Minibinder design against a bacterial cupin domain-containing protein

The starting design is a 79-residue minibinder that rests two helices against a bacterial cupin domain-containing protein, at a site made mostly of loops. All structures and binding effects described here come from computation, and none has been measured.

Target sequence: MSNIEYLRIFADEEGCSHFETKTVDLATRSYAPPAPSLNASVMESADNSVFLELPIGWFGDWHPTPVRQWLVLMTGTCEFEVGDGEKAIRKAGDIIMLDDLTGNGHQAKVLGDEPVRITAIHFS

Starting design: MSKYLRDLKESHRMNMLYFRAVRRRYRLYRRRYLAAKADGSVSGRRVRDMRRQARGLKRLARAHQRQARKLKRQIKAAA

Predicted complex (target, then binder):
Amino acid sequence: MSNIEYLRIFADEEGCSHFETKTVDLATRSYAPPAPSLNASVMESADNSVFLELPIGWFGDWHPTPVRQWLVLMTGTCEFEVGDGEKAIRKAGDIIMLDDLTGNGHQAKVLGDEPVRITAIHFS
Amino acid sequence: MSKYLRDLKESHRMNMLYFRAVRRRYRLYRRRYLAAKADGSVSGRRVRDMRRQARGLKRLARAHQRQARKLKRQIKAAA
């Protein structure tokens, strides 16, 4: 019923990266009583969080993701390109799962006149 | 501790975490590759693709290890 969409970047069996639109389901839960119920996803154990800033003009040539991670875009505009040639533009408020853990990975490029600031959440 | 030294130590920590994660993944992919190589029903092209993926992970792990070793030397020199 309720969900959050995100863009997943993943590597196929041959090491080529692709985009996939996915969702996180939210269910009504008593999360913090006595506060009223809210809609929450299943919980996932995470290792580290880190804040990133990609400066204006930043270009990350083809690289795989070292650990599976959420990217929560806070500012700016970033273009991603994957191994099959597809491109996607993502902005503040967009959520990406970096999951291209093998192969040649993806490219990323800061567009426009703002740095791209990101909250990253790493998983084992 | 100086900001410079703290930043070097954090960079070292980050590369060690990445090294360990990628090395674990390499070991998994290496096991899958060896099993497929031994299985007569898996095509030669697929076996070669799996070898390439495992070798790529090995290189990535070594890149992080190399960077961590460089940072360790810089930390020692700055101490």

On helix 1 of the binder, Tyr18 lies against target Pro66, Val67 and His122, and Val22 also meets that proline. Binder Arg25 hydrogen bonds to the backbone of target Pro66 and leans on target Leu101. At either end of this stretch, binder Arg13 hydrogen bonds to target Asn48 and binder Tyr29 contacts target Thr102.

Helix 2 runs past an acidic loop. Binder Arg45 and Arg46 form salt bridges with target Glu14 and Glu13, respectively. Binder Asp49 sits near Glu14, and binder Gln53 rests against that glutamate while hydrogen bonding to the backbone of Glu13. Farther along, binder Leu57 meets target Thr102. Each variant below carries one mutation in the binder and is compared with its parent, the best design up to that point.

1. L17I, on helix 1, leaves predicted affinity about where it was. Leu17 only grazes target Asn48, and isoleucine does the same. The two side chains are hydrophobic isomers, and moving the branch point probably matters little at the rim of the interface. The starting design remains the parent.

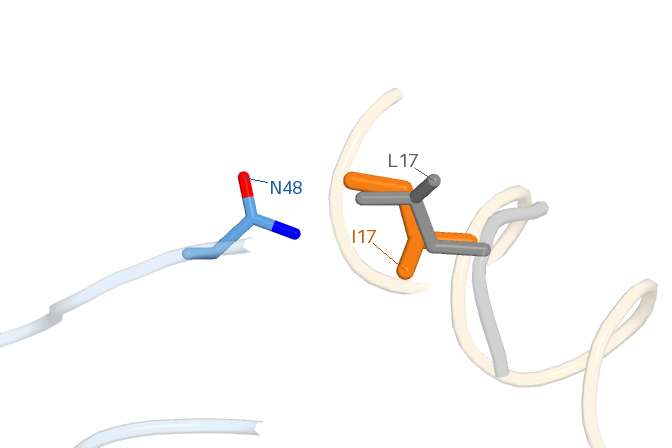
L17I beside target Asn48, with the old side chain in gray, the new one in orange and the target in blue. In every panel, a dashed line is a polar contact in that particular model; the text goes by what most predictions agree on, which may be fewer bonds.

2. Y18F, on helix 1, is predicted to bind about as tightly as the parent. Phenylalanine is tyrosine without the hydroxyl, and its ring sits against the same target residues, Pro66, Val67 and His122. This suggests that the ring provides the useful contact and the hydroxyl adds little. The mutation is not kept.

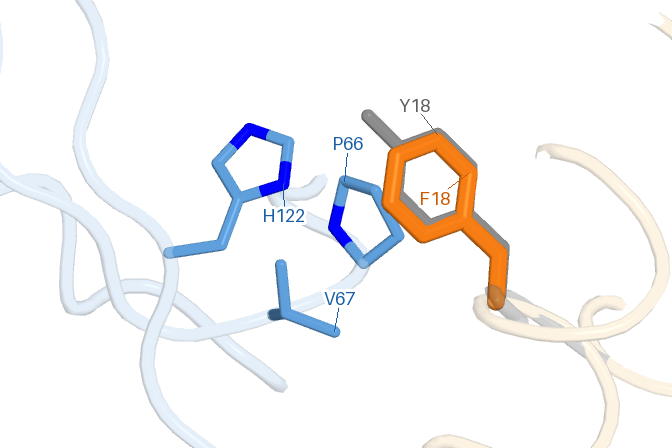
Y18F with target Pro66, Val67 and His122.

3. L60Y, on helix 2, is predicted to stabilize the complex. Leu60 hardly reaches target Pro64, whereas tyrosine lies against both Pro64 and Pro66 and hydrogen bonds to the Pro64 backbone. Binder Gln53 also gains a hydrogen bond to target Thr102. Aromatic rings pair well with proline rings, and a tyrosine hydroxyl can donate to an exposed carbonyl, so the new residue appears to suit both features of this loop. The variant becomes the parent.

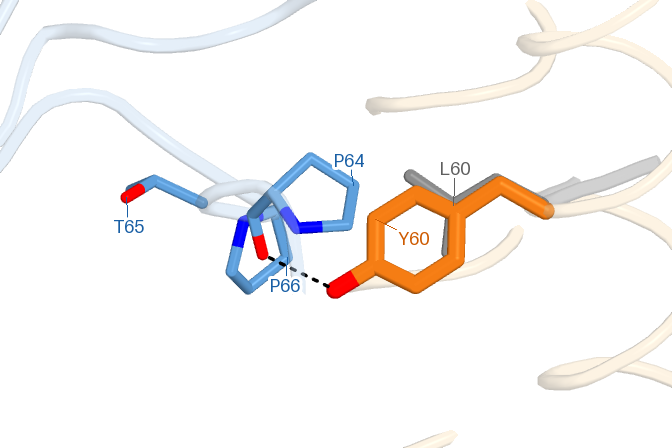
L60Y with target Pro64, Thr65 and Pro66.

4. With D49N, on helix 2, predicted affinity rises. Asp49 holds a negative charge close to that of target Glu14. Asparagine is similar in size but neutral, and it settles against Glu14, hydrogen bonding to its side chain and backbone. Binder Arg45 loses its salt bridge to the same glutamate, but exchanging repulsion for hydrogen bonding seems to outweigh that loss. D49N is carried forward with L60Y.

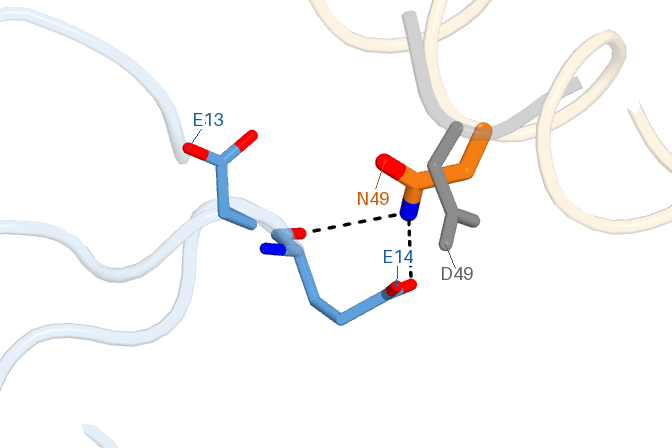
D49N with target Glu13 and Glu14.

5. Q53N, on helix 2, is predicted to bind more weakly. Gln53 links separate target loops through hydrogen bonds to the Glu13 backbone and to Thr102. Asparagine keeps only the bond to Glu13, probably because it is a methylene shorter. Nearby, the backbone of target Glu14 loses its hydrogen bond with binder Asn49 and gains one with binder Arg52. The parent keeps Gln53.

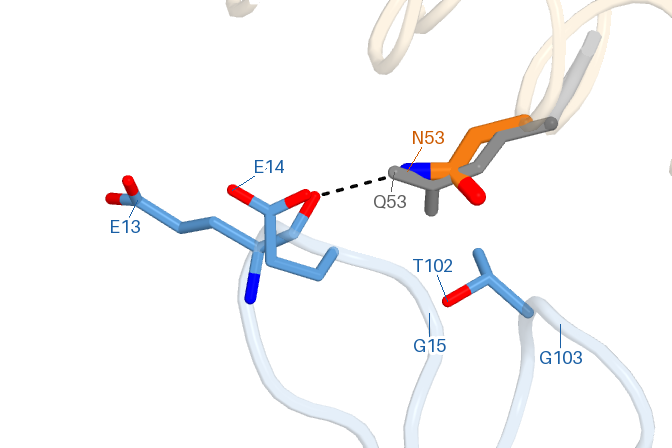
Q53N with target Glu13, Glu14, Gly15, Thr102 and Gly103.

6. L17I, now made in the parent carrying L60Y and D49N, has no appreciable effect on predicted binding. Either side chain makes only glancing contact with target Asn48, so the changes on helix 2 do not appear to give this helix 1 position a larger role. Leu17 stays.

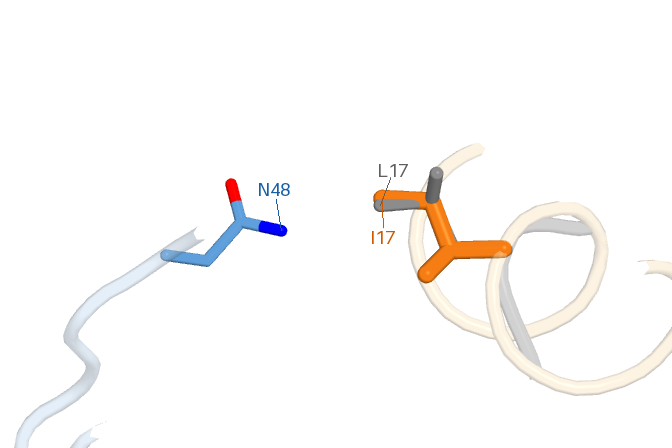
L17I with target Asn48.

7. R25Y, on helix 1, is predicted to destabilize the complex severely. In the parent, Arg25 hydrogen bonds to the backbone of target Pro66 and lies along target Leu101. The variant cannot be placed reliably on the target, so the contacts of the tyrosine are unknown. One plausible reading is that a bulky, rigid ring cannot follow the path that a flexible arginine takes to the backbone. The mutation is dropped.

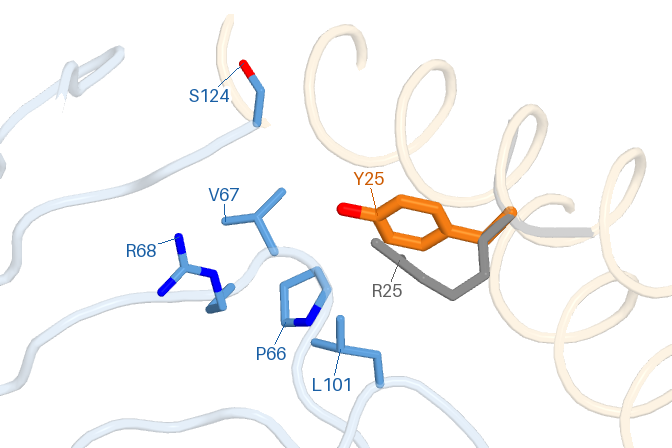
R25Y laid onto the parent's pose, with target Pro66, Val67, Arg68, Leu101 and Ser124.

8. With Q53P, on helix 2, predicted affinity falls sharply. The glutamine's hydrogen bonds to the target's Glu13 backbone and Thr102 disappear, and proline makes no consistent contact in their place. Binder Asn49 also loses its hydrogen bonds and packing with target Glu14. Proline lacks the backbone NH that a helix relies on, so a local distortion may explain why the damage extends a turn away and exceeds that of Q53N. The parent is unchanged.

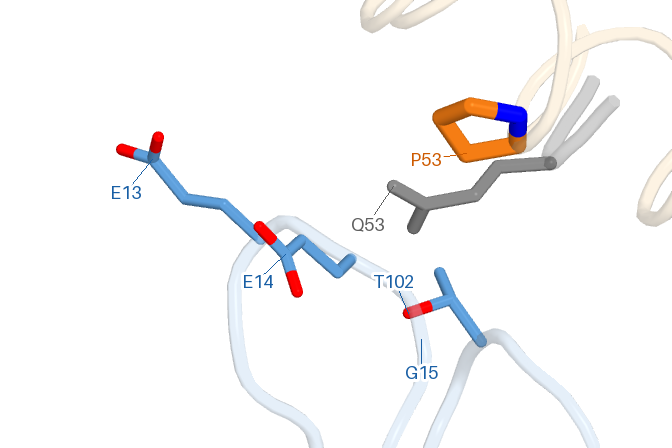
Q53P with target Glu13, Glu14, Gly15 and Thr102.

9. Y60R, on helix 2, is predicted to bind much more weakly. Arginine still touches target Pro64, but it gives up the tyrosine's contact with Pro66 and hydrogen bonds to the backbone of target Leu101 instead of Pro64. Elsewhere, binder Arg45 regains its salt bridge with target Glu14, while binder Asn49 loses its bond to that residue's backbone. The new polar contacts apparently cannot replace a ring seated against both prolines. Tyr60 is retained.

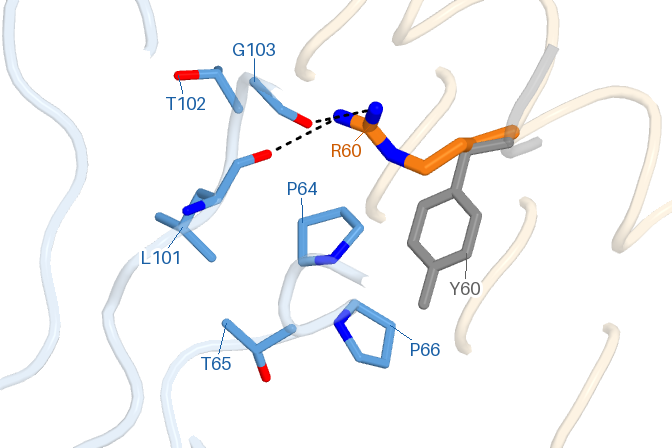
Y60R with target Pro64, Thr65, Pro66, Leu101, Thr102 and Gly103.

10. Y18F, tried in the parent carrying L60Y and D49N, leaves the predicted stability of the complex essentially unchanged. With or without its hydroxyl, this helix 1 ring covers target Pro66, Val67 and His122, as in variant 2. The parent keeps Tyr18.

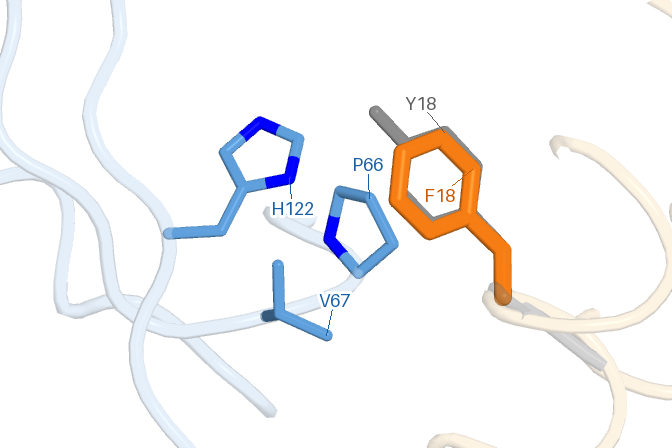
Y18F beside target Pro66, Val67 and His122.

11. R25V, on helix 1, lowers predicted affinity. Valine's short, nonpolar side chain cannot make the arginine's hydrogen bond to the backbone of target Pro66, and it only brushes target Leu101. The penalty is smaller than for R25Y, perhaps because valine is easier to accommodate than a ring. Both results suggest that the position needs arginine's combination of reach, flexibility and a donor tip. Arg25 stays.

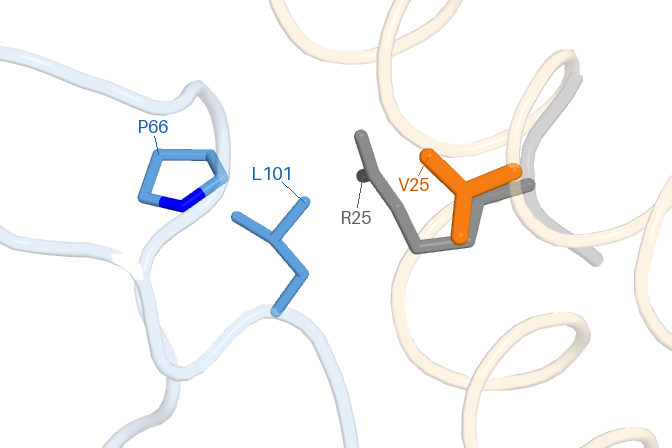
R25V with target Pro66 and Leu101.

12. H64F, on helix 2, is predicted to bind more tightly. Binder His64 makes only marginal contact with target Pro66, while phenylalanine rests against it. The larger, nonpolar ring probably helps bury a proline already bordered by binder Tyr18, Val22 and Tyr60. H64F joins L60Y and D49N in the new parent.

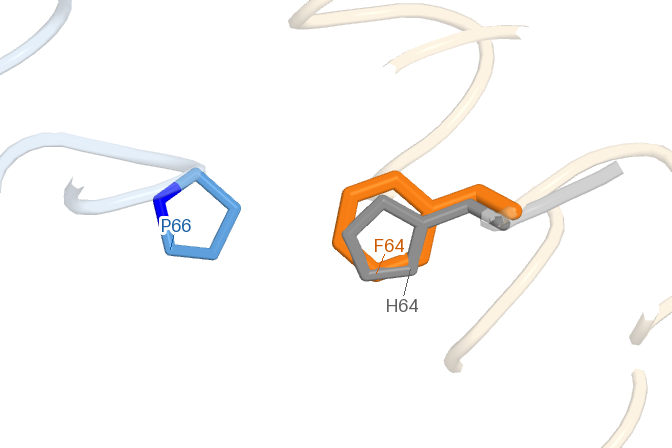
H64F with target Pro66.

13. N49D, which restores the starting residue at this helix 2 position, is predicted to destabilize the complex. In this parent, Asn49 lies against target Glu14 and hydrogen bonds to its backbone. Aspartate loses these contacts and again puts like charges side by side. The result mirrors variant 4 and supports the view that an acid is unwelcome here. Asn49 is kept.

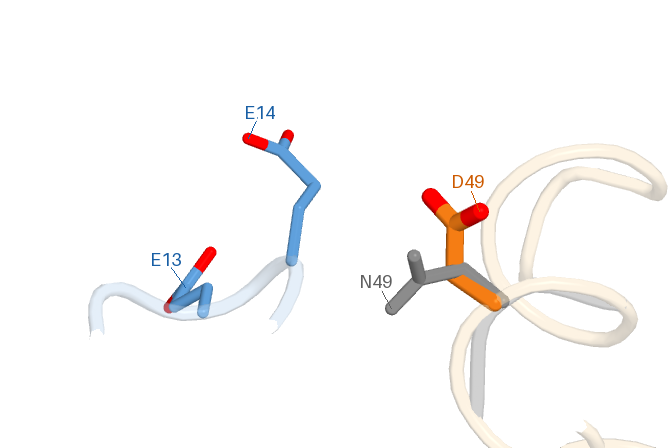
N49D with target Glu13 and Glu14.

14. Y18F, in the parent that now includes H64F, gives about the same predicted affinity. Phenylalanine again preserves the tyrosine's contacts with target Pro66, Val67 and His122. Even with another ring next to that proline, the hydroxyl appears dispensable, though removing it brings no clear benefit. Tyr18 remains.

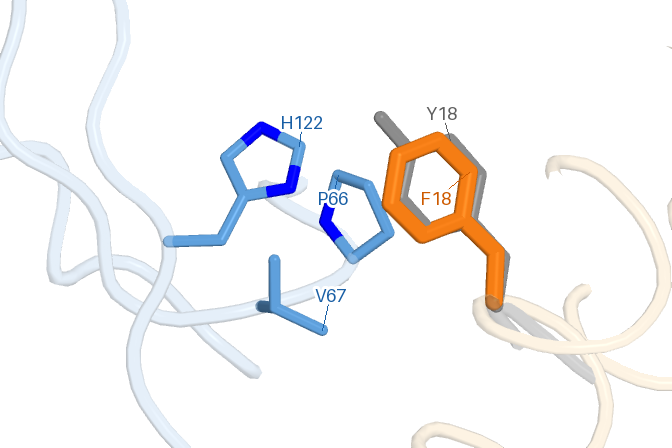
Y18F and target residues Pro66, Val67 and His122.

15. With F64Y, on helix 2, predicted affinity falls. The tyrosine ring contacts target Pro66, as phenylalanine does. A helical turn away, however, binder Tyr60 loses its own contact with that proline and its hydrogen bond to the backbone of target Pro64. The added hydroxyl may therefore cost binding indirectly, by unsettling the neighboring ring. The parent keeps Phe64.

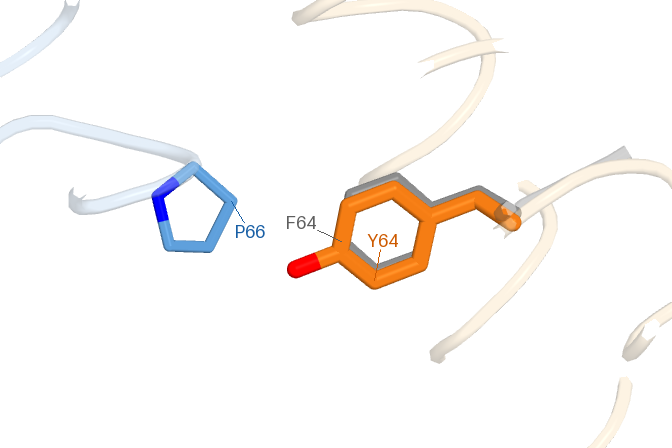
F64Y with target Pro66.

16. F64W, on helix 2, is predicted to bind more weakly than the parent. Tryptophan maintains the contact with target Pro66, and the differences appear at the acidic loop. Binder Arg46 gains a salt bridge with target Glu13, and the backbone partner of binder Asn49 switches from target Glu14 to Glu13. The bulkier ring may shift the helix, but these contacts do not clearly explain the loss. The mutation is not kept.

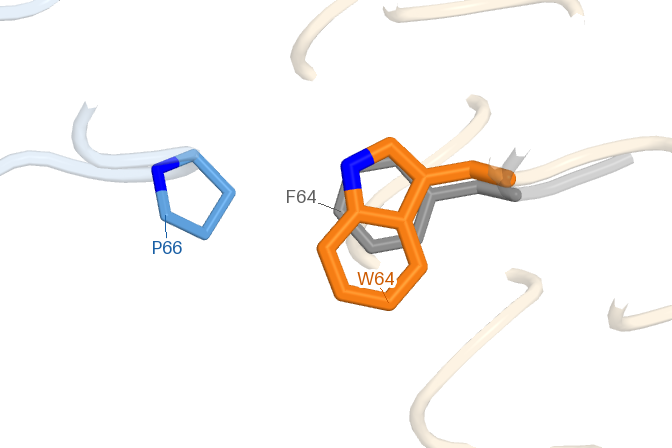
F64W with target Pro66.

The best design overall is variant 12, which carries D49N, L60Y and H64F, all on helix 2. It is predicted to bind far more tightly than the starting design, and its interface is modelled with confidence.

Final design: MSKYLRDLKESHRMNMLYFRAVRRRYRLYRRRYLAAKADGSVSGRRVRNMRRQARGLKRYARAFQRQARKLKRQIKAAA

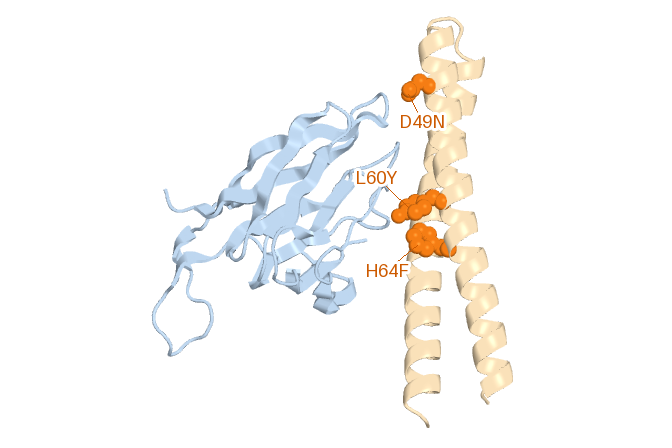
The whole final complex, with the target in pale blue, the binder in pale orange and the side chains changed by D49N, L60Y and H64F as orange spheres.

Against this target, the predictions favor aromatic rings around the loop containing target Pro64 and Pro66. Binder position 60 does best with tyrosine, which contacts both prolines and hydrogen bonds to the loop's backbone. Binder position 64 prefers phenylalanine to histidine, tyrosine or tryptophan. Binder position 18 accepts tyrosine or phenylalanine, and the peripheral position 17 takes leucine or isoleucine equally well. Binder Arg13, Val22, Tyr29, Arg46 and Leu57 also line the interface, but no variant tests them.

At the polar positions, the predictions favor hydrogen bonding side chains of the appropriate length: arginine at binder position 25 to reach the backbone of target Pro66, neutral asparagine at 49 beside target Glu14, and glutamine at 53 to span target Glu13 and Thr102. They disfavor an acid at 49, tyrosine or valine at 25, a shorter amide or a proline at 53, and arginine at 60. Salt bridges to the acidic loop are a poor guide on their own, since predicted affinity can rise when one is lost and fall when one is gained.